# Refining a minibinder against staphylococcal VraC

The starting design was a 75-residue minibinder that lay against Protein VraC, from Staphylococcus, through a strand, a loop and two helices. All structures and binding effects described here were computed, not measured in a laboratory.

Target sequence: MQLYLKDGMEIREVQFTNEEVQNYCELLNIKYDHYVPTLMCAKLWPQFELFQSFSKKPIILKETHIKTQHQLQVDCTYEATLHKVSQKLIKNIIKYTYGLEINKDKKHCMYIKQIFIEVR

Starting design: QPNISLTLRNPNPRFFTMEESAKSKKLFGLLLAAFAQILYKFEKKAKEKGEEMDEEAVEKEFEKVEKKAKKMFAQ

Backbone model:
């Protein structure tokens, strides 16, 4: 559910179900340990309106930066805040940087930043 | 609980193409997460061996995962 959208920031409630996480772990042949795999949070980007408008053209994922303090639990609702950190044009390349902060009960759980490139 | 910090760099560009359907958005998100996970696996392996990441192996692994994921969304 979208809670906020203004000035390059969007806040949504997000959840990973137990079944969804099990299917993801099976797909990627990683051990299911009843928690959400840290990098699975990159799956959330398309839920955000700020990201959807960017992703209409072919893009390249160049970098992923992730900092985790608390692993997410399955079947729990978290607050996810997406920031459009920057958009830079360098010759025929557009470089997009998006950040996602995930919180619960005023506790910071993780931050993921990804850098994408669109060739014009 | 210990803080975990991770930086993954893609040595070769991989284009992600999103089709216009609503299924394409969910598939796109899954593929972004999967690609990052595969990069992590191979970067970790390369660091343990003191070698550069095997880019061809990354692409082969991703192609297998992409094919499976597309079947899941083909209904």
């Amino acid at each position: 559910m979208q809670l906020y959208l203004k000035d390059g920031m969007e806040i949504r409630e997000v959840q990973f179900t137990n079944e969804e996480v099990q299917n993801y772990c099976e797909l990627l042949n990683i051990k299911y340990d009843h928690y959400v795999p840290t990098l699975m949070c990159a799956k959330l980007w398309p839920q955000f309106e700020l990201f959807q408008s960017f992703s209409k053209k072919p893009i390249i994922l160049k970098e992923t930066h992730i900092k985790t303090q608390h692993q997410l639990q399955v079947d729990c609702t978290y607050e996810a805040t997406l920031h459009k950190v920057s958009q830079k044009l360098i010759k025929n390349i557009i470089k997009y940087t998006y950040g996602l902060e995930i919180n619960k009960d005023k506790k910071h759980c993780m931050y993921i930043k990804q850098i994408f490139i669109e060739v014009r | 609980q210990p803080n975990i910090s991770l930086t993954l760099r893609n040595p070769n560009p991989r284009f992600f193409t999103m089709e216009e359907s609503a299924k394409s958005k969910k598939l796109f998100g899954l593929l972004l997460a999967a690609f990052a996970q595969i990069l992590y696996k191979f970067e970790k392996k390369a660091k343990e061996k003191g070698e550069e990441m095997d880019e061809e192996a990354v692409e082969k692994e991703f192609e297998k995962v992409e094919k499976k994921a597309k079947k899941m969304f083909a209904q």

Binder residues I4, L6 and L8 paired backbone to backbone with T68, I66 and T64 of a target strand, and the following loop ran along target P58 to K62. The binder's first helix set F28, L32 and A33 against a largely hydrophobic surface, while its second helix rested on target L27 and L28.

## Trial 1: R14->W and L32->E

Predicted binding to the target under R14->W and L32->E was impaired, and both mutations were dropped. On the first helix, L32 had nestled against target W45, L61 and F116, whereas glutamate found no stable partner, and some strand pairing was lost too. Loop residue 14 gave up only marginal contacts. The likelier culprit was a charge placed among hydrophobic side chains.

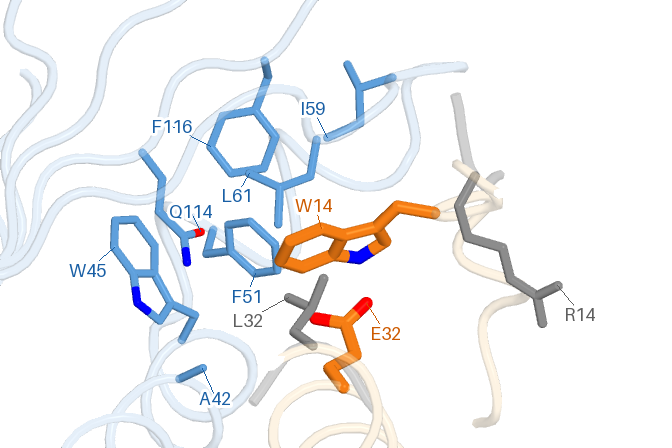
L32->E and R14->W, with old side chains in gray, new ones in orange and target residues, including W45, L61 and F116, in blue. Throughout, dashed lines are the polar contacts of just the one model drawn; the discussion ignores those that don't recur across predictions.

## Trial 2: F15->V and Y40->F

Computed affinity after F15->V and Y40->F was essentially unchanged, so the starting design remained the running best. Valine in the loop still met target P58 and I60, and phenylalanine on the first helix still met target L39. Neither the ring at 15 nor the hydroxyl at 40 appeared essential.

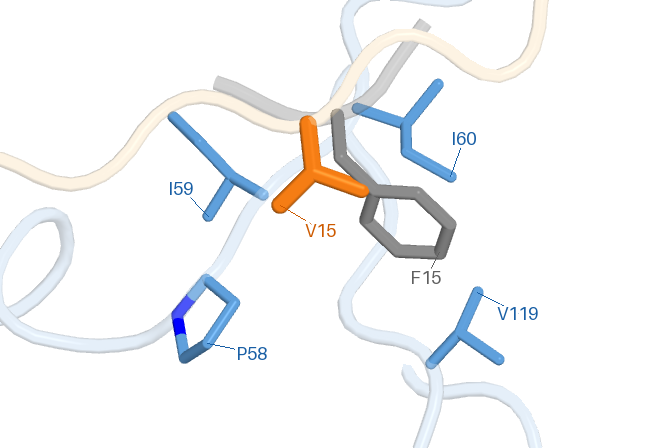
F15->V beside target P58, I59 and I60.

## Trial 3: R14->M and F16->D

R14->M and F16->D sent predicted binding sharply downward and were discarded. Binder F16 had made a backbone hydrogen bond to target I59, which aspartate only grazed, and M14 held no lasting contact. The salt bridge from binder R9 to target E63 also disappeared, as did the bond from binder N10 to the target L61 backbone. The pair probably unsettled the loop.

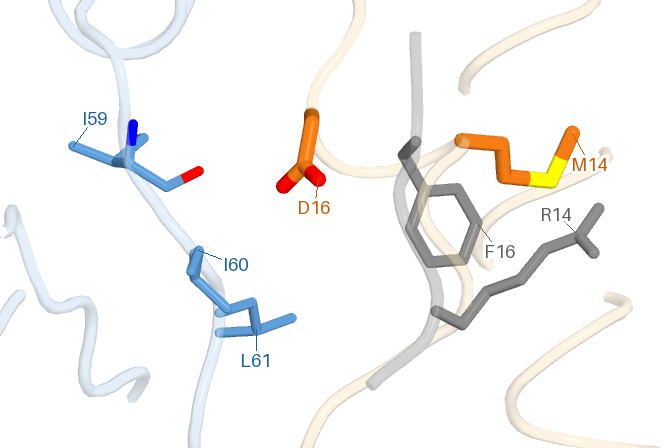
F16->D and R14->M with target I59, I60 and L61.

## Trial 4: F15->M and A34->M

Modelled binding under F15->M and A34->M was roughly preserved, and neither was kept. M15 retained target P58 and I60, while M34 on the first helix reached beyond target L28 to Y24 and L27. Losses elsewhere, including binder R9's salt bridge, may have offset that added surface.

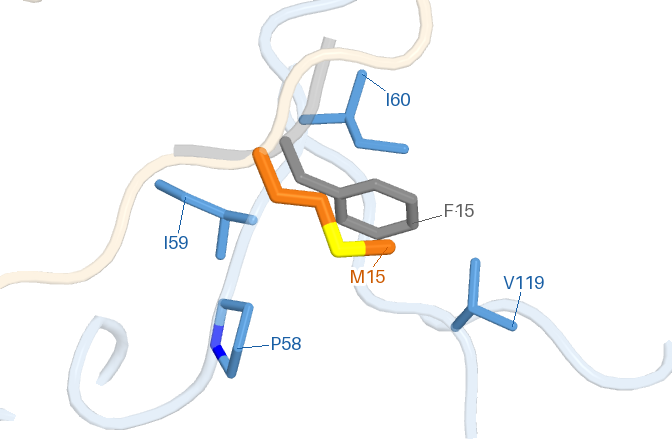
F15->M near target P58, I59 and I60.

## Trial 5: F28->W and A69->I

Predicted affinity after F28->W and A69->I was reduced, leaving the running best in place. Tryptophan touched target P46, F51 and I59 just as phenylalanine had, and I69 on the second helix made firmer contact with target L27. However, binder N10 lost a hydrogen bond to target K62, and binder I38 left target L28. Either larger side chain could have shifted the fit.

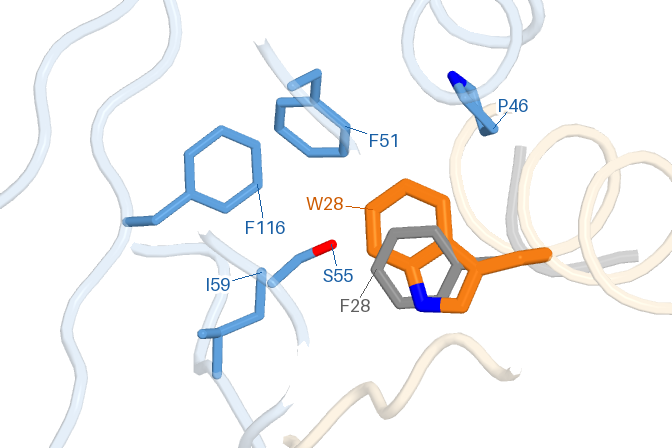
F28->W among target P46, F51 and I59.

## Trial 6: I4->T and F15->L

I4->T and F15->L moved computed binding in no clear direction and were not retained. Threonine, which suits strands as isoleucine does, preserved the backbone bond to target T68. Leucine took over the hydrophobic contact with target P58 and I60.

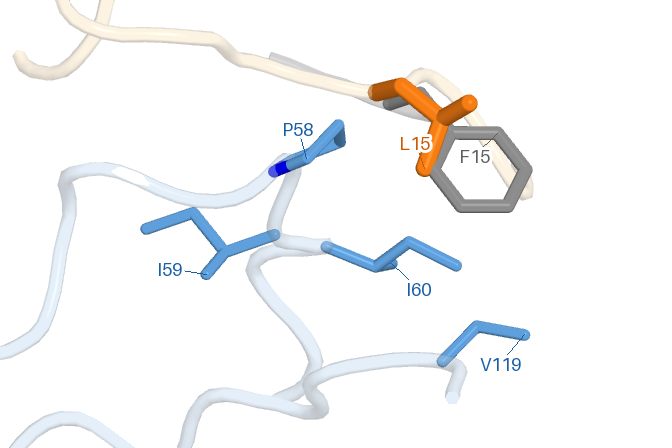
F15->L alongside target P58, I59 and I60.

## Trial 7: L6->V and F15->L

Predicted binding under L6->V and F15->L held about level, so the starting design stood. V6 stayed paired with target I66, although its side chain now leaned on that residue instead of target L39. L15 again covered target P58 and I60. The strand apparently did not need leucine's full reach at position 6.

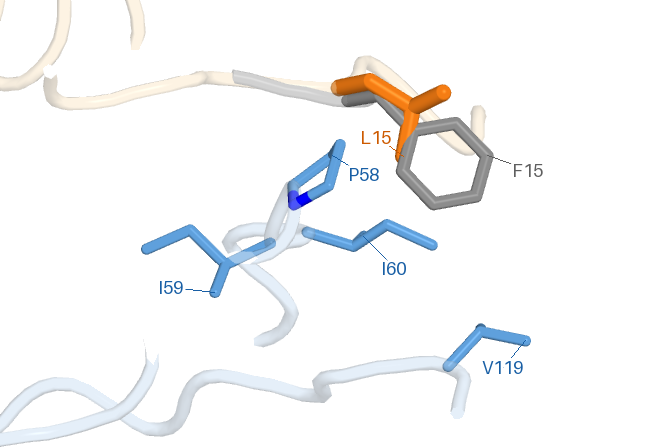
F15->L with target P58, I59, I60 and V119.

## Trial 8: A33->L and A34->S

Modelled affinity after A33->L and A34->S was greatly reduced, and the pair was rejected. Binder A33 was already surrounded by target Y24, M40, A42 and K43. Leucine added target L39, but binder L30 lost target K43, while S34 kept alanine's contact with target L28. Crowding at 33 was a plausible cause, though a cost from the polar serine could not be excluded.

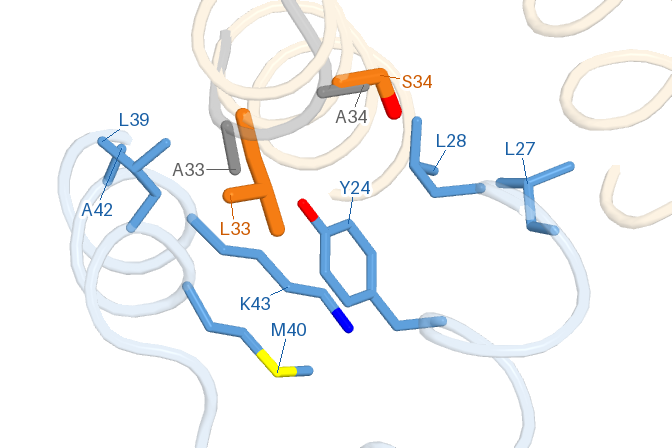
A33->L and A34->S amid target Y24, L28, L39, M40, A42 and K43.

## Trial 9: R14->Y and M72->W

With R14->Y and M72->W, predicted binding showed no real shift, and neither was adopted. Tyrosine, like arginine, only skimmed target I59 to L61. On the second helix, W72 settled against target N23 and L27, but this extra contact brought no evident benefit.

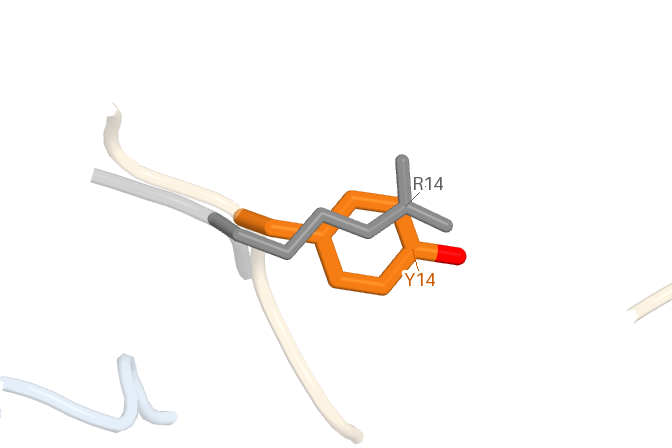
R14->Y, with no target residue near enough to be drawn.

## Trial 10: L6->A and A36->S

Computed binding under L6->A and A36->S was improved, and this design became the running best. A6 kept its backbone bond to target I66 but let go of target L39. On the first helix, S36 pressed against that leucine, which alanine had only brushed, and hydrogen-bonded to target Q114. The new bond may have supplied the gain, perhaps with room made by the smaller A6, but neither mutation was tested alone.

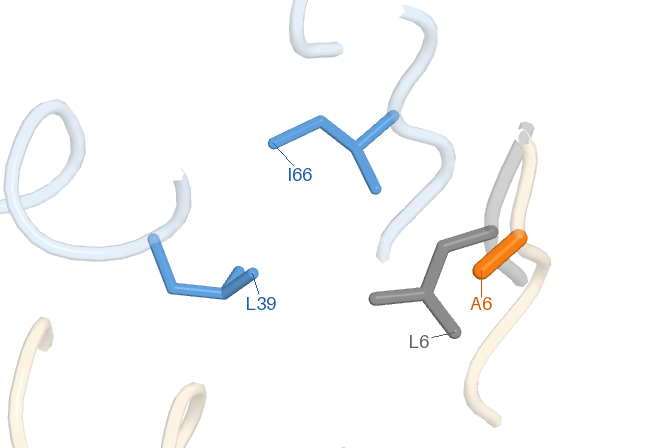
L6->A beside target L39 and I66.

## Trial 11: N10->D and A33->S

Predicted affinity after N10->D and A33->S was about that of the new running best, which was retained. D10 kept the backbone pairing with target K62 but lost the bond to target L61. S33 preserved alanine's contacts and added a hydrogen bond to target Y24. Serine seemed small enough for this site, and the gain and loss may have cancelled.

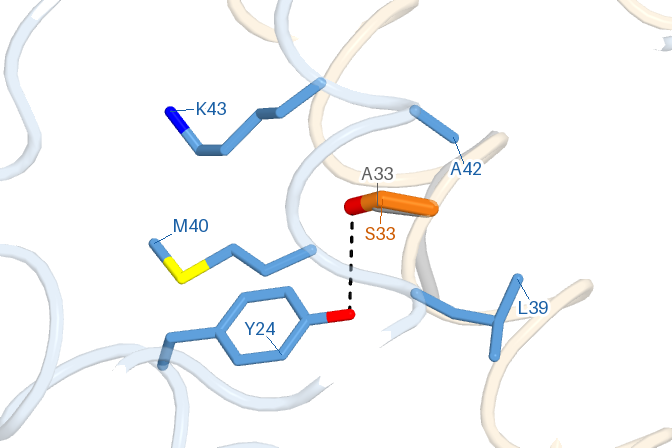
A33->S among target Y24, M40, A42 and K43.

## Trial 12: S5->D and L32->V

S5->D and L32->V moved modelled binding upward, and both joined the running best. On the strand, D5 lay against target K67, which serine had scarcely reached. The opposite charges may have helped, although no salt bridge appeared. V32 kept target F116 but gave up W45 and L61. Set beside the earlier glutamate, this suggested that hydrophobic character mattered more than size at 32, though valine's own contribution was unresolved.

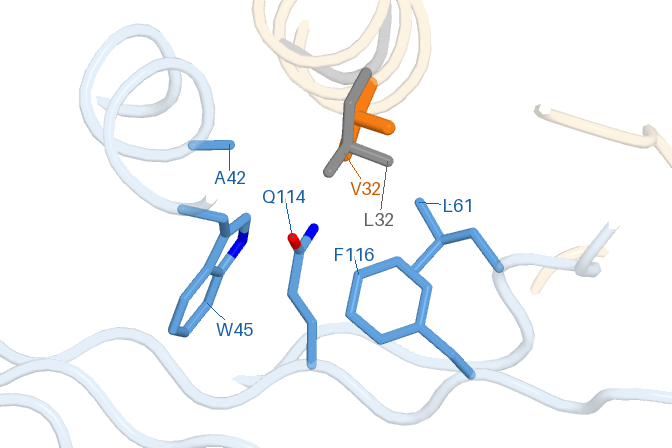
L32->V with target W45, L61 and F116.

## Trial 13: K26->E and A34->L

Predicted binding under K26->E and A34->L was largely preserved, and neither was carried forward. Position 26 went from no stable contact to a glancing one with target K43. L34 spread across target Y24, L27 and L28, but binder V65 lost the latter two, so one helix seemed to gain at the other's expense.

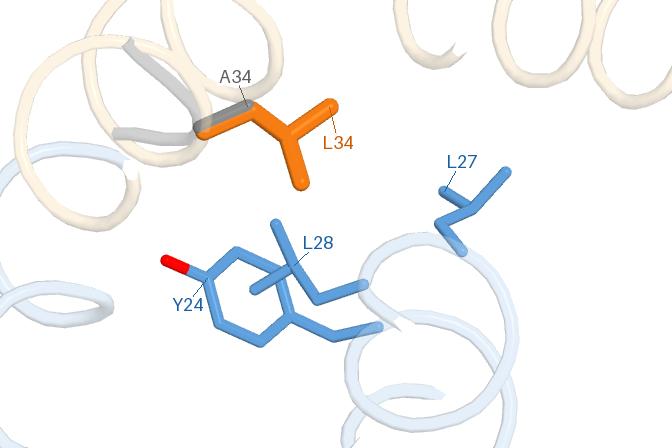
A34->L beside target Y24, L27 and L28.

## Trial 14: F15->R and T17->L

Computed affinity after F15->R and T17->L was reduced, and both loop mutations were dropped. Arginine gave up phenylalanine's seat on target P58 and I60, keeping only faint contact with I59 and I60. L17 lost threonine's light touch on target K56 and P58. Since hydrophobic replacements at 15 had been tolerated, the charge was the more probable cause.

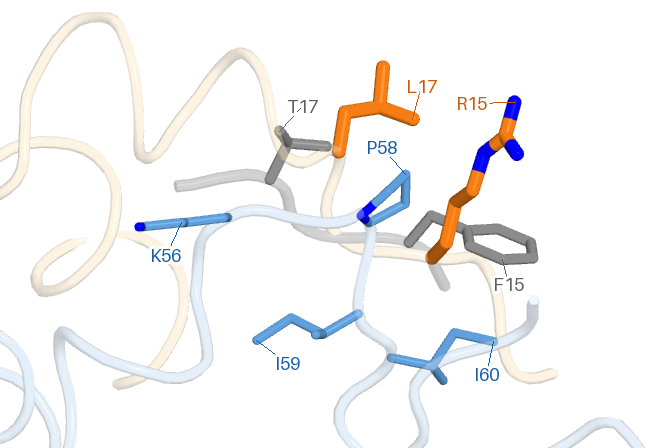
F15->R and T17->L near target K56, P58, I59 and I60.

## Trial 15: F15->Y and K68->E

F15->Y and K68->E left predicted binding about where it was, and the running best stood. Tyrosine's ring covered target P58 and I60 as before. On the second helix, E68 maintained lysine's contact with target L27, suggesting that the sign of the charge mattered little there.

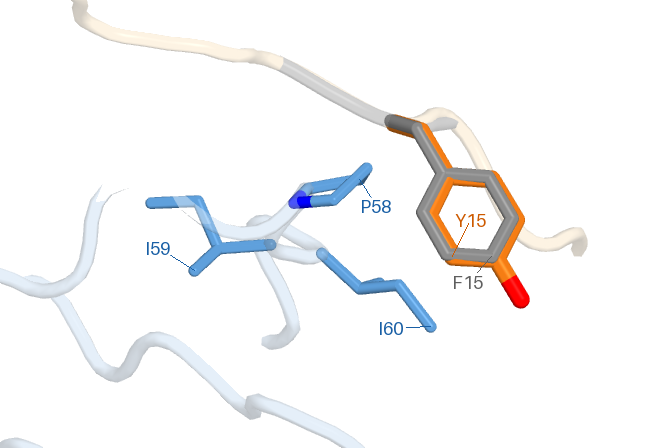
F15->Y with target P58, I59 and I60.

## Trial 16: N10->A and E19->G

Modelled binding under N10->A and E19->G was broadly preserved, and neither was kept. Alanine lost the bond to target L61 and the packing against target K62, yet the backbone pairing with K62 survived. Loop residue 19 had no persistent contact in either form. The N10 side chain therefore looked dispensable.

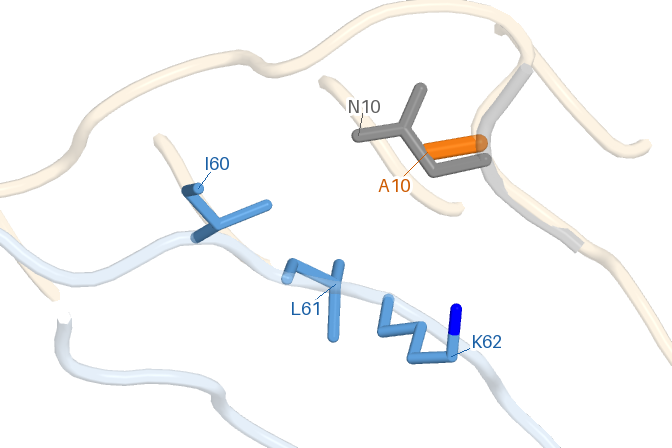
N10->A alongside target I60, L61 and K62.

## Trial 17: F15->M and Y40->W

Predicted affinity after F15->M and Y40->W was practically unchanged, so the running best stayed. Methionine once more rested on target P58 and I60. W40 added target T38 to tyrosine's contact with target L39, so there seemed to be room for a larger ring but little reward.

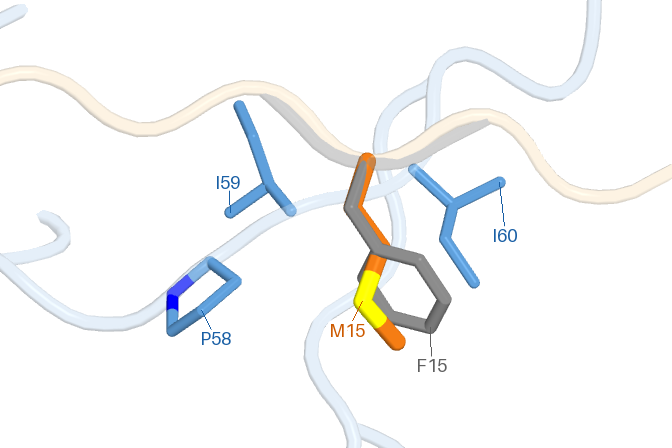
F15->M beside target P58, I59 and I60.

## Trial 18: K25->A and F28->V

K25->A and F28->V drove computed binding steeply downward and were rejected. Alanine lost lysine's hydrogen bond and packing with target Q52, and valine no longer reached target F51 or I59. Shortening both side chains probably removed an anchor of the first helix, though their separate shares were unknown.

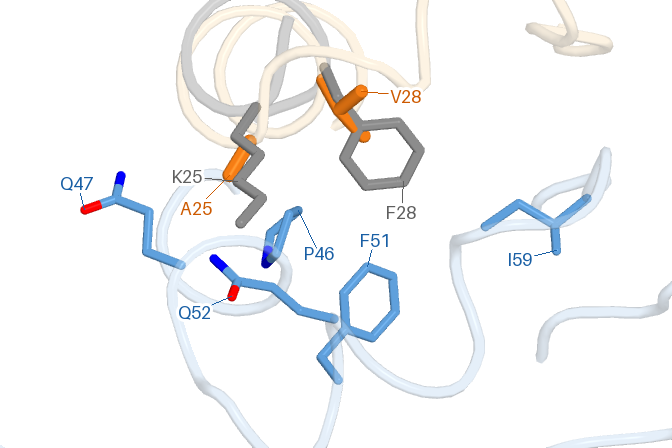
F28->V and K25->A with target P46, F51, Q52 and I59.

## The final design: S5->D, L6->A, L32->V and A36->S

The best design overall came from trial 12. It was predicted to bind better than the starting design, and its interface was modelled with confidence.

Final sequence: QPNIDATLRNPNPRFFTMEESAKSKKLFGLLVAAFSQILYKFEKKAKEKGEEMDEEAVEKEFEKVEKKAKKMFAQ

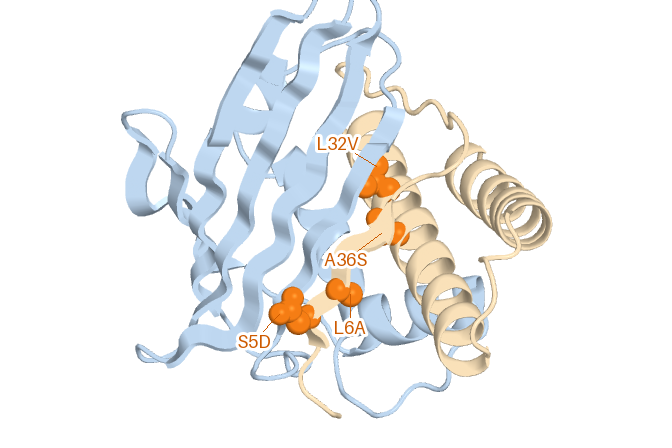
The final complex, with the target in pale blue, the binder in pale orange and side chains that differ from the start as orange spheres.

## What VraC wants from a binder

The predictions favored a binder whose residues 4, 6, 8, 10 and 16 made backbone hydrogen bonds along target I59 to T68. Side chains at 4, 6 and 10 could shrink without breaking that pairing. The gains came with alanine at 6 plus a serine at 36 bonded to target Q114, and with an aspartate at 5 beside target K67 plus valine at 32. Because mutations came in pairs, the preferences of single positions remained inferences.

On the binder's first helix, the models favored lysine at 25 for target Q52, phenylalanine at 28 for target F51 and I59, an aliphatic residue at 32 for target F116, and alanine or serine at 33. Binder position 15 accepted varied hydrophobic or aromatic side chains over target P58 and I60, and position 40 accepted each aromatic tried.

The predictions argued against glutamate at 32, arginine at 15, aspartate at 16, bulk at 33, and either enlarging or shrinking F28. Larger side chains at 34, 40 and 72 touched more of the target without raising predicted affinity.